Exploring a nanobody interface with a CopG family regulator

The target, a CopG family transcriptional regulator from a Betaproteobacteria bacterium: MNIGYVALTIPDDVVTWINGHFREIDRATAIGLLEDAVDEWDKPVEARLLRCLVIGARGDIDRLSDLVEELRIDNEDVILSGEYESRGGDLVKVRDLNEPLGDS

The starting binder, a 120-residue nanobody: QVQLVESGGGLVQPGGSLRLSCAASGFTLSTYFNSWVRQAPGEGFEWVSSILKSRRTMDGDSAKGRFTTSRDDAKNTLYLQMSNLQPEDTGVYYCATLGLLDGDLEVDSWGQGTQVTVSS

The two are predicted to dock like this:
Amino acid sequence: MNIGYVALTIPDDVVTWINGHFREIDRATAIGLLEDAVDEWDKPVEARLLRCLVIGARGDIDRLSDLVEELRIDNEDVILSGEYESRGGDLVKVRDLNEPLGDS
Amino acid sequence: QVQLVESGGGLVQPGGSLRLSCAASGFTLSTYFNSWVRQAPGEGFEWVSSILKSRRTMDGDSAKGRFTTSRDDAKNTLYLQMSNLQPEDTGVYYCATLGLLDGDLEVDSWGQGTQVTVSS
Repeated sequence: MNIGYVALTIPDDVVTWINGHFREIDRATAIGLLEDAVDEWDKPVEARLLRCLVIGARGDIDRLSDLVEELRIDNEDVILSGEYESRGGDLVKVRDLNEPLGDS
Repeated sequence: QVQLVESGGGLVQPGGSLRLSCAASGFTLSTYFNSWVRQAPGEGFEWVSSILKSRRTMDGDSAKGRFTTSRDDAKNTLYLQMSNLQPEDTGVYYCATLGLLDGDLEVDSWGQGTQVTVSS
């Protein structure tokens, strides 16, 4: 357990991503799903995992809900969903989500 | 002993179907990502699809719309249901297990492969 816990808030880049990629009607629900996931865990919340959730959801609120439930089971499925894509017949790492989200 | 054994390959006519199996022993498939990979004669390996620990799938272009990957955790077995097979699908099909090591996806184990031949 590290002394330097990250303060538990939804990062600004994640909120910006939600506002840019989710339908307006879904945005409050998306934020609520992330806040509920944060409140339900014993561990510090890593911004990387929140980024993986919203990237992996691809603007689909039902998919986001599914990914939040997957995170309860295993972080690695969520990391794979956010950081990897199929390219040219391979599954490749396309993002480092320890870094803040950019415009895309 | 970690072992992956593929089966279910064979000769099929164009448009046909096959179901491949990959039985794992010595470890639990659901603690890894599991993948189907194929190699056509004279070509390199092509990723076909993966199934996550949660059973959600990620499909390559060759699998989309025609192949379905599934896993039976009680039998510790991975499946590939292939439909509408074409001669271009001919090759050796392998199952593999993968994990994240320091953020990178790494192959942990490979099977020996099963031959699929699509020919009229």

Numbering is sequential along each chain, with no antibody scheme. The target site combines an acidic helical patch (Glu70, Glu76, Asp77 and the adjoining loop's Asp74) with a greasier one (helical Ile79 and Leu80, strand residues Tyr84 and Leu91). The binder meets it with all three CDR loops and framework Trp47. All structures and binding effects here are computed, not measured. Mutations are always in the binder, and each trial is compared with the working design, the best so far.

Trial 1. Problem: Do K53L and G103P make the predicted association less stable? Solution: Yes, much less, and no reliable pose emerges. Lys53 in CDR2 forms salt bridges with target Asp74 and Glu76, which leucine cannot do. Gly103 in CDR3 hydrogen-bonds through its backbone to target Tyr84 and Lys93, an arrangement proline may distort. Either loss could be responsible.

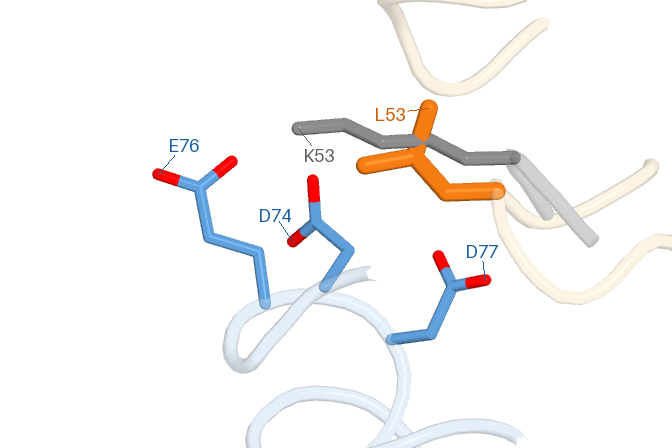
K53L laid onto the earlier design's pose near target Asp74, Glu76 and Asp77, with the old side chain gray, the new one orange and target residues blue. The close-ups each come from a single predicted structure, whose polar contacts are dashed; some don't hold up in repeat predictions, and the text doesn't count them.

Trial 2. Problem: How do F33N and L105V affect recognition of the target? Solution: Predicted recognition suffers greatly, leaving the binder's position uncertain. Phe33 in CDR1 rests against target Glu76, Asp77 and Leu80, and Leu105 in CDR3 against target Leu80, Tyr84 and Leu91. Both replacements are smaller and probably cover this surface poorly.

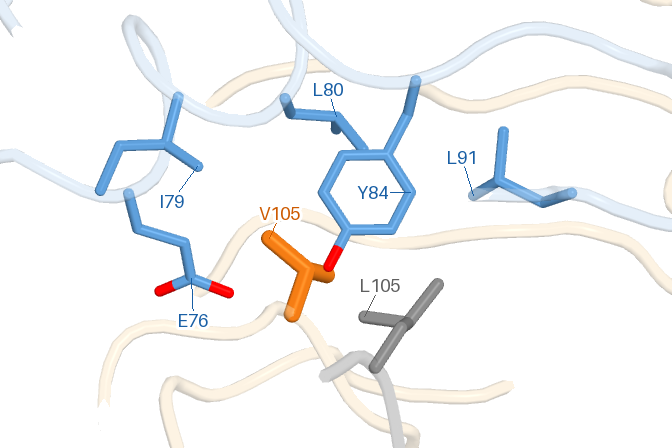
L105V with target Leu80, Tyr84 and Leu91.

Trial 3. Problem: Is binding worse or better with K53P and G103I? Solution: Far worse in the prediction, with no dependable pose. Proline removes the charge of Lys53 and may disturb its backbone hydrogen bond to target Asp77. Branched isoleucine could also restrict the CDR3 backbone.

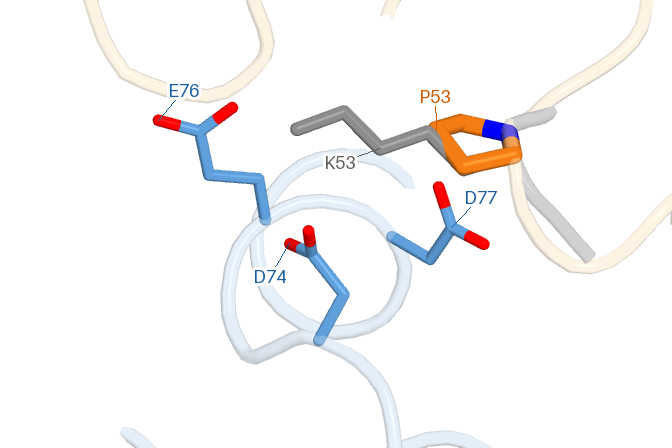
K53P laid onto the earlier design's pose, with target Asp74, Glu76 and Asp77.

Trial 4. Problem: Do D59V and L100W destabilise the modelled complex? Solution: Yes, it becomes less stable. Position 59 in CDR2 has no lasting target contact before or after. In CDR3, Trp100 touches target Glu76, Ile79 and Tyr84 just as leucine does, but binder Leu105 loses target Leu80 and Leu91. The bulky ring may displace its neighbour.

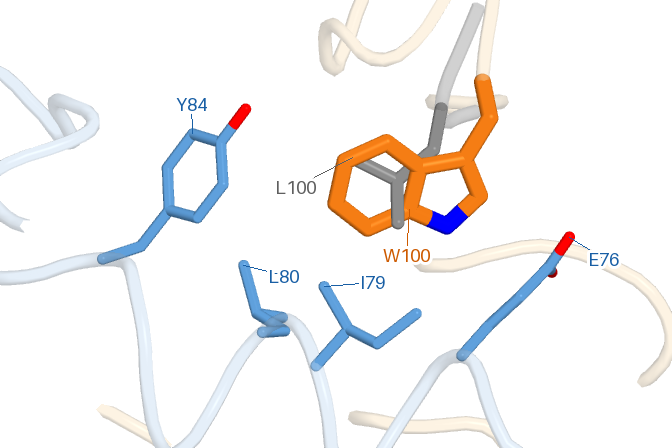
L100W with target Glu76, Ile79 and Tyr84.

Trial 5. Problem: What is the effect of S54P and L100I on recognition? Solution: It is predicted to suffer badly, and no clear pose remains. Ser54 in CDR2 hydrogen-bonds to target Asp77 through both side chain and backbone, whereas proline can donate neither bond. Isoleucine branches earlier than Leu100 and may fit differently against target Ile79 and Tyr84.

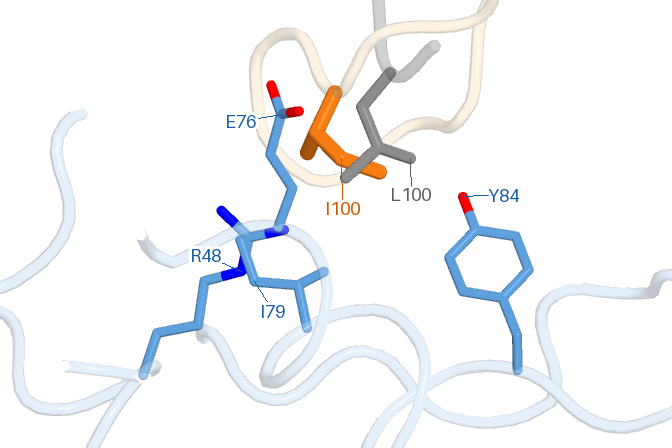
L100I with target Glu76, Ile79 and Tyr84.

Trial 6. Problem: Is binding worse or better with F33I and D104Y? Solution: Neither; predicted binding is about unchanged. Ile33 keeps target Glu76 and Leu80 but loses Asp77. In CDR3, Tyr104 lies against target Lys93, which aspartate only grazes. Binder Lys53 and Leu100 gain contact with target Glu76, while binder Ser54, Leu100 and Leu105 give up interactions elsewhere. Gains and losses seem to cancel, and the starting sequence remains the working design.

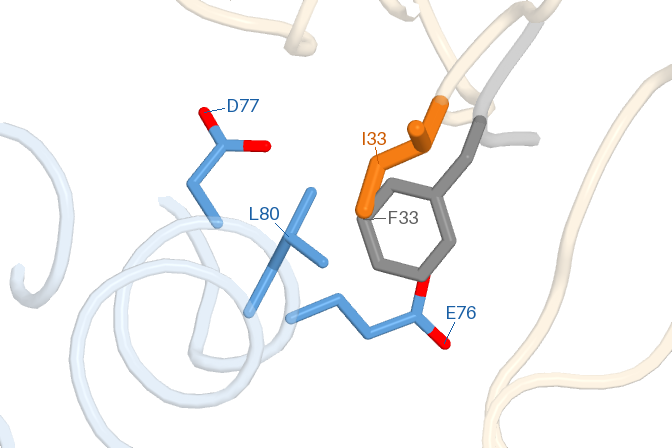
F33I with target Glu76, Asp77 and Leu80.

Trial 7. Problem: Do F33L, K53R and D104R make the association less stable? Solution: Yes, far less in the model, which cannot place the binder reliably. Leucine stays nonpolar at 33 and arginine stays positive at 53, so shape may matter. Arg104 could also repel target Lys93. These effects cannot be separated.

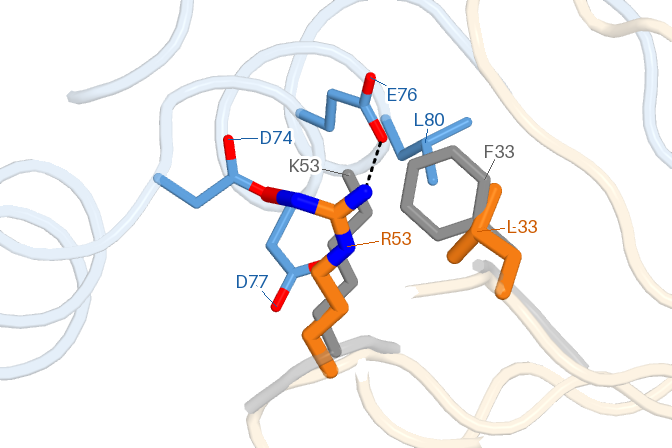
K53R and F33L with target Asp74, Glu76, Asp77 and Leu80.

Trial 8. Problem: How well is the target recognised with F33Y and R56G? Solution: Predicted recognition falls sharply, with no trustworthy pose. Glycine removes the salt bridge from CDR2 Arg56 to target Glu70 and its hydrogen bond to target Ser81. Tyrosine adds a hydroxyl that may be hard to accommodate where Phe33 meets the target helix.

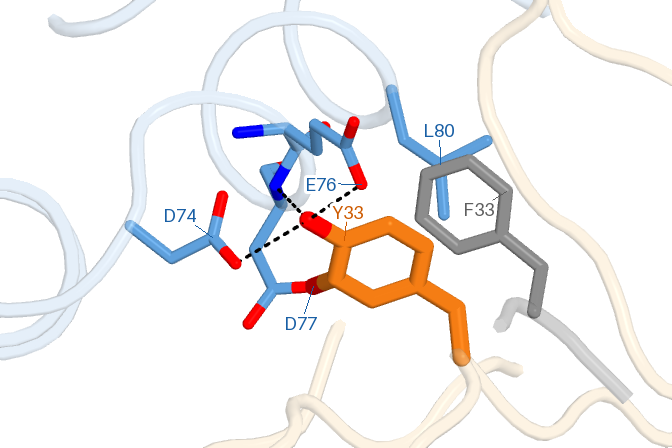
F33Y with target Glu76, Asp77 and Leu80.

Trial 9. Problem: Is binding worse or better with S50D and L52G, both in CDR2? Solution: Much worse as computed, and the pose is unresolved. Glycine strips away the side chain that Leu52 sets against target Asp77 and Leu80. Ser50 only brushes target Leu91, a nonpolar neighbour likely to suit aspartate poorly.

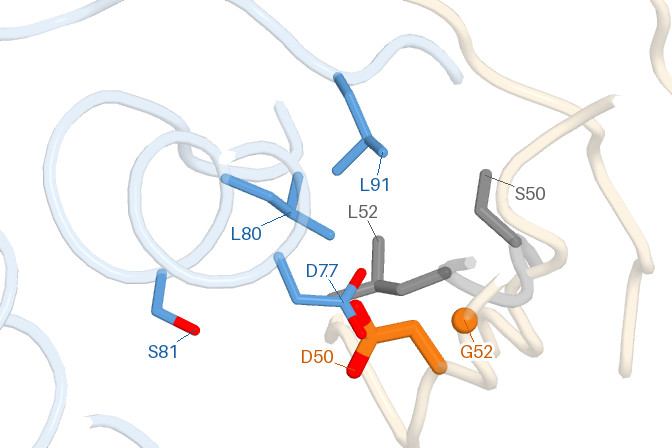
L52G and S50D with target Asp77, Leu80 and Leu91.

Trial 10. Problem: Do L52G and L100I make the complex less stable? Solution: Yes, predicted stability drops greatly, leaving no convincing pose. Together they presumably weaken packing on both target Leu80 and target Ile79. Each has appeared in an earlier large loss, but neither has been tried alone.

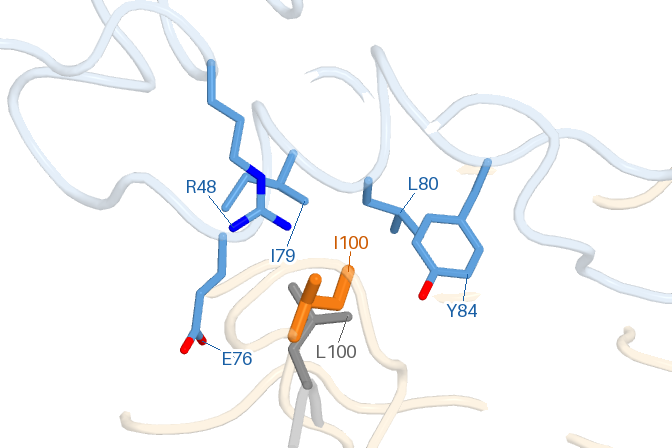
L100I with target Glu76, Ile79, Leu80 and Tyr84.

Trial 11. Problem: What do F33S and L52F do to recognition? Solution: Modelled recognition suffers severely, with no settled pose. Binder Phe33 and Leu52 both touch target Asp77 and Leu80. Shrinking one and enlarging the other may leave a gap beside a crowded spot.

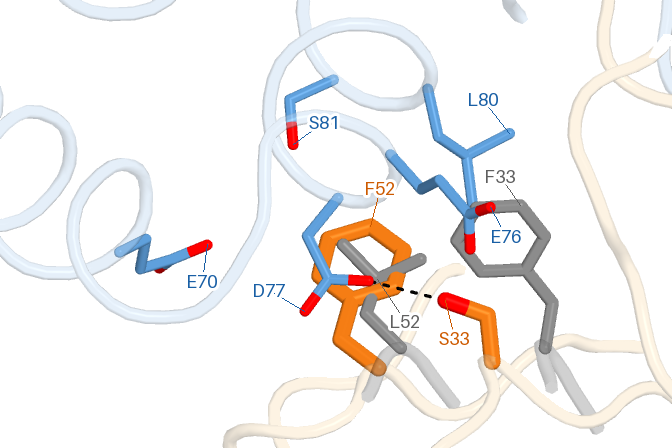
L52F and F33S with target Glu76, Asp77 and Leu80.

Trial 12. Problem: Is binding worse or better with F33Y and D59S? Solution: It is predicted to be far worse, without a credible pose. Binder Asp59 makes no persistent target contact, so suspicion falls on the added hydroxyl at 33, shared with trial 8. An indirect effect of D59S remains possible.

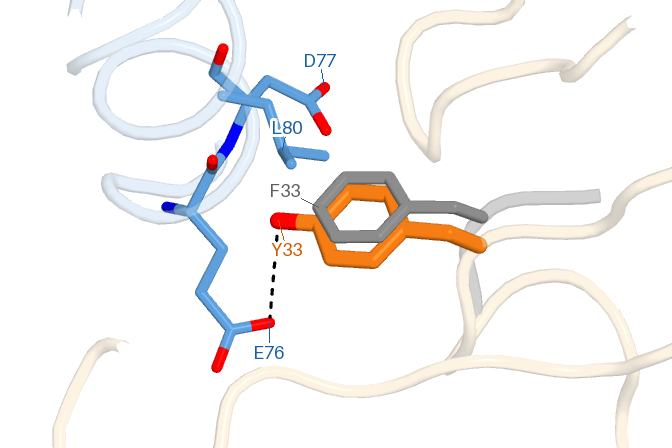
F33Y beside target Glu76, Asp77 and Leu80.

Trial 13. Problem: Do F33E and L52I make the association less stable? Solution: Yes, computed stability is much lower and the pose uncertain. Glu33 would bring negative charge up to target Glu76 and Asp77, probably causing repulsion. Ile52 may also fit target Leu80 less well than leucine.

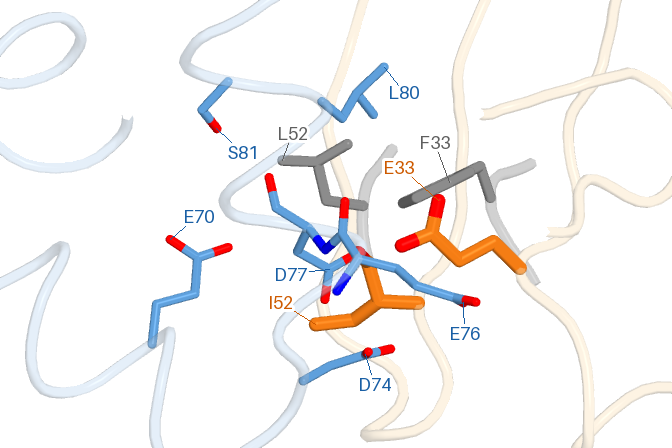
F33E and L52I with target Glu76, Asp77 and Leu80.

Trial 14. Problem: How do S54Y and G103D affect recognition? Solution: Predicted recognition improves. Tyr54 lacks serine's side-chain hydrogen bond to target Asp77 but keeps the backbone one, and lies against target Glu70 and Asp77. Asp103 trades glycine's backbone bonds for a salt bridge with target Arg48. Binder Arg56 also gains target Leu67 and loses Ser81. Broader packing and the new charge pair may both help. This becomes the working design.

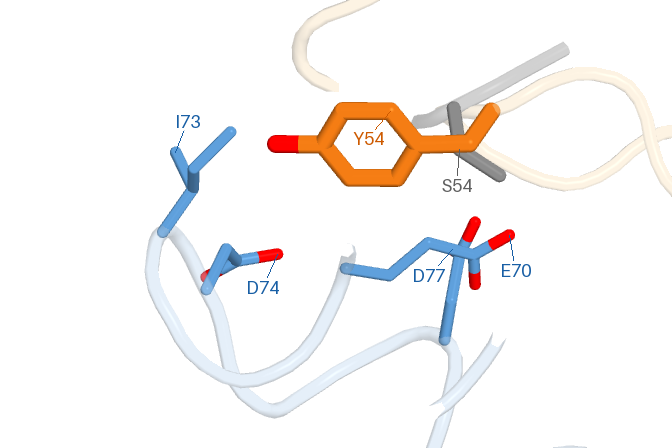
S54Y with target Glu70, Asp74 and Asp77.

Trial 15. Problem: Is binding worse or better with R56Q and L105F? Solution: Far worse by prediction, with no reliable pose. Arg56 now pairs with target Glu70 but also lies near the like-charged target Arg63, so neutral glutamine removes both an attraction and a repulsion. Phe105 may be too large for leucine's place among target Leu80, Tyr84 and Leu91.

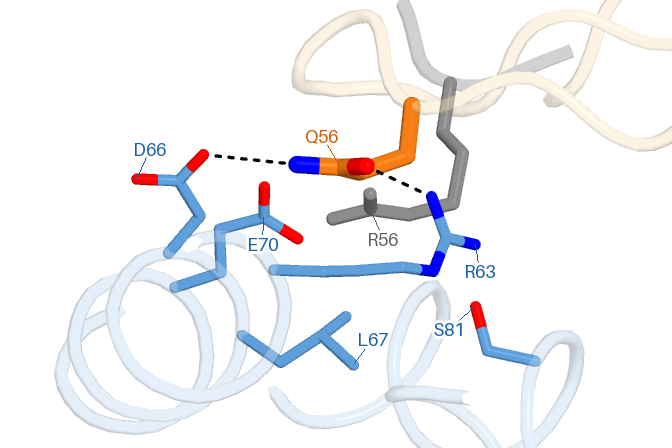
R56Q with target Arg63, Leu67 and Glu70.

Trial 16. Problem: Do K53W and L100R make the association less stable? Solution: Yes, the model finds it much less stable and gives no firm pose. Tryptophan forfeits the salt bridges to target Asp74 and Glu76. Arg100 might pair with that glutamate, but it brings charge to the nonpolar surface of target Ile79 and Tyr84.

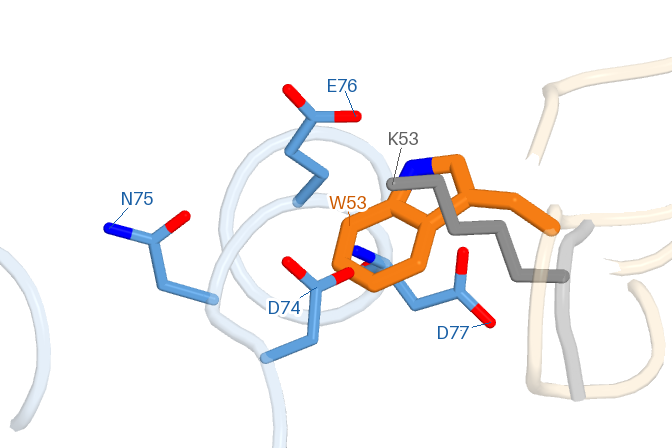
K53W laid onto the earlier design's pose, with target Asp74, Glu76 and Asp77.

Trial 17. Problem: What effect do S50I and R56Y have on recognition? Solution: Recognition is predicted to improve. Ile50 sits against target Leu91, which serine hardly reaches. Tyr56 gives up target Leu67 and the Glu70 salt bridge, but rests on target Arg63 without the charge conflict. Binder Met58 loses target Leu80 and Leu91. Better nonpolar fit, relief of repulsion or both may outweigh these losses. Both mutations join the working design.

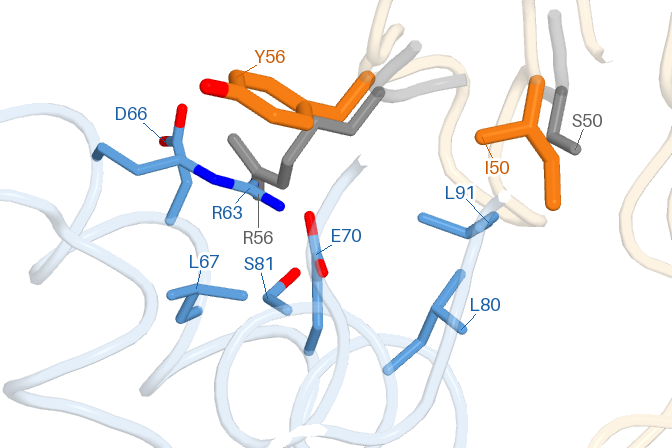
R56Y and S50I with target Arg63, Glu70 and Leu91.

Trial 18. Problem: Is binding worse or better with Y54L, L98E and G99R? Solution: Better, as modelled. Tyr54 in the working design touches target Glu70, Ile73 and Asp77 and hydrogen-bonds to Asp74. Leu54 instead lies along target Asp66, Leu67 and Glu70, keeping the backbone bond to Asp77. In CDR3, Arg99 just reaches target Glu76, and the contacts reveal no role for Glu98. Binder Met58 regains target Leu91, and binder Leu100 adds a backbone hydrogen bond to target Glu76. No single mutation can be credited, and all three are kept.

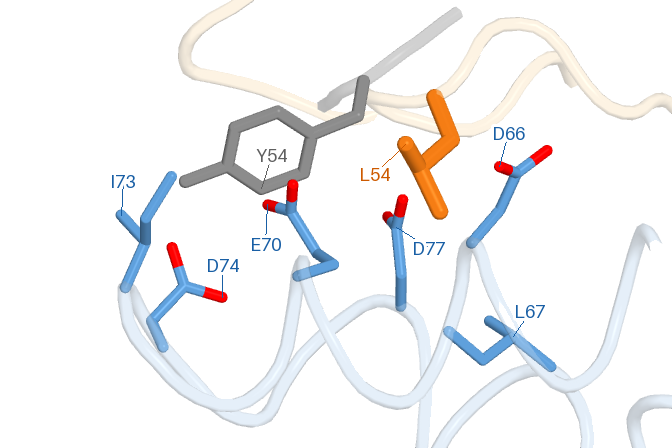
Y54L with target Asp66, Leu67, Glu70 and Asp77.

The best design overall comes from trial 18 and carries S50I, S54L, R56Y, L98E, G99R and G103D. It is predicted to bind far better than the start, with a confidently modelled interface.

Its sequence: QVQLVESGGGLVQPGGSLRLSCAASGFTLSTYFNSWVRQAPGEGFEWVSIILKLRYTMDGDSAKGRFTTSRDDAKNTLYLQMSNLQPEDTGVYYCATERLLDDDLEVDSWGQGTQVTVSS

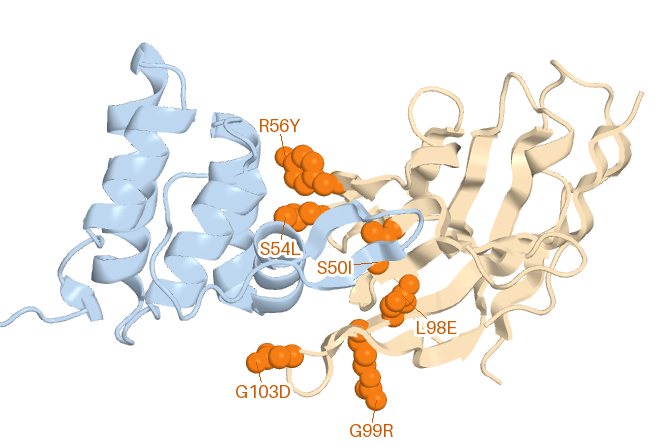
The final complex, with the target pale blue, the binder pale orange and side chains that differ from the start as orange spheres.

The predictions favor nonpolar side chains of closely matched size over target Ile79, Leu80, Tyr84 and Leu91: binder Phe33, Trp47, Ile50, Leu52, Met58, Leu100 and Leu105. They favor binder Lys53 facing target Asp74 and Glu76, and binder Asp103 facing target Arg48. Backbone hydrogen bonds from binder positions 53 and 54 to target Asp77 persist in the final design. Position 54 accepts tyrosine or leucine along the target helix, and position 56 suits a neutral tyrosine, which finally rests on target Arg63 and hydrogen-bonds to Asp66.

They disfavor proline at binder positions 53, 54 and 103, polar or charged residues at 33, aspartate at 50, and replacement of Lys53 or the leucines at 52, 100 and 105. Because every trial combines mutations, these preferences are inferences rather than isolated effects.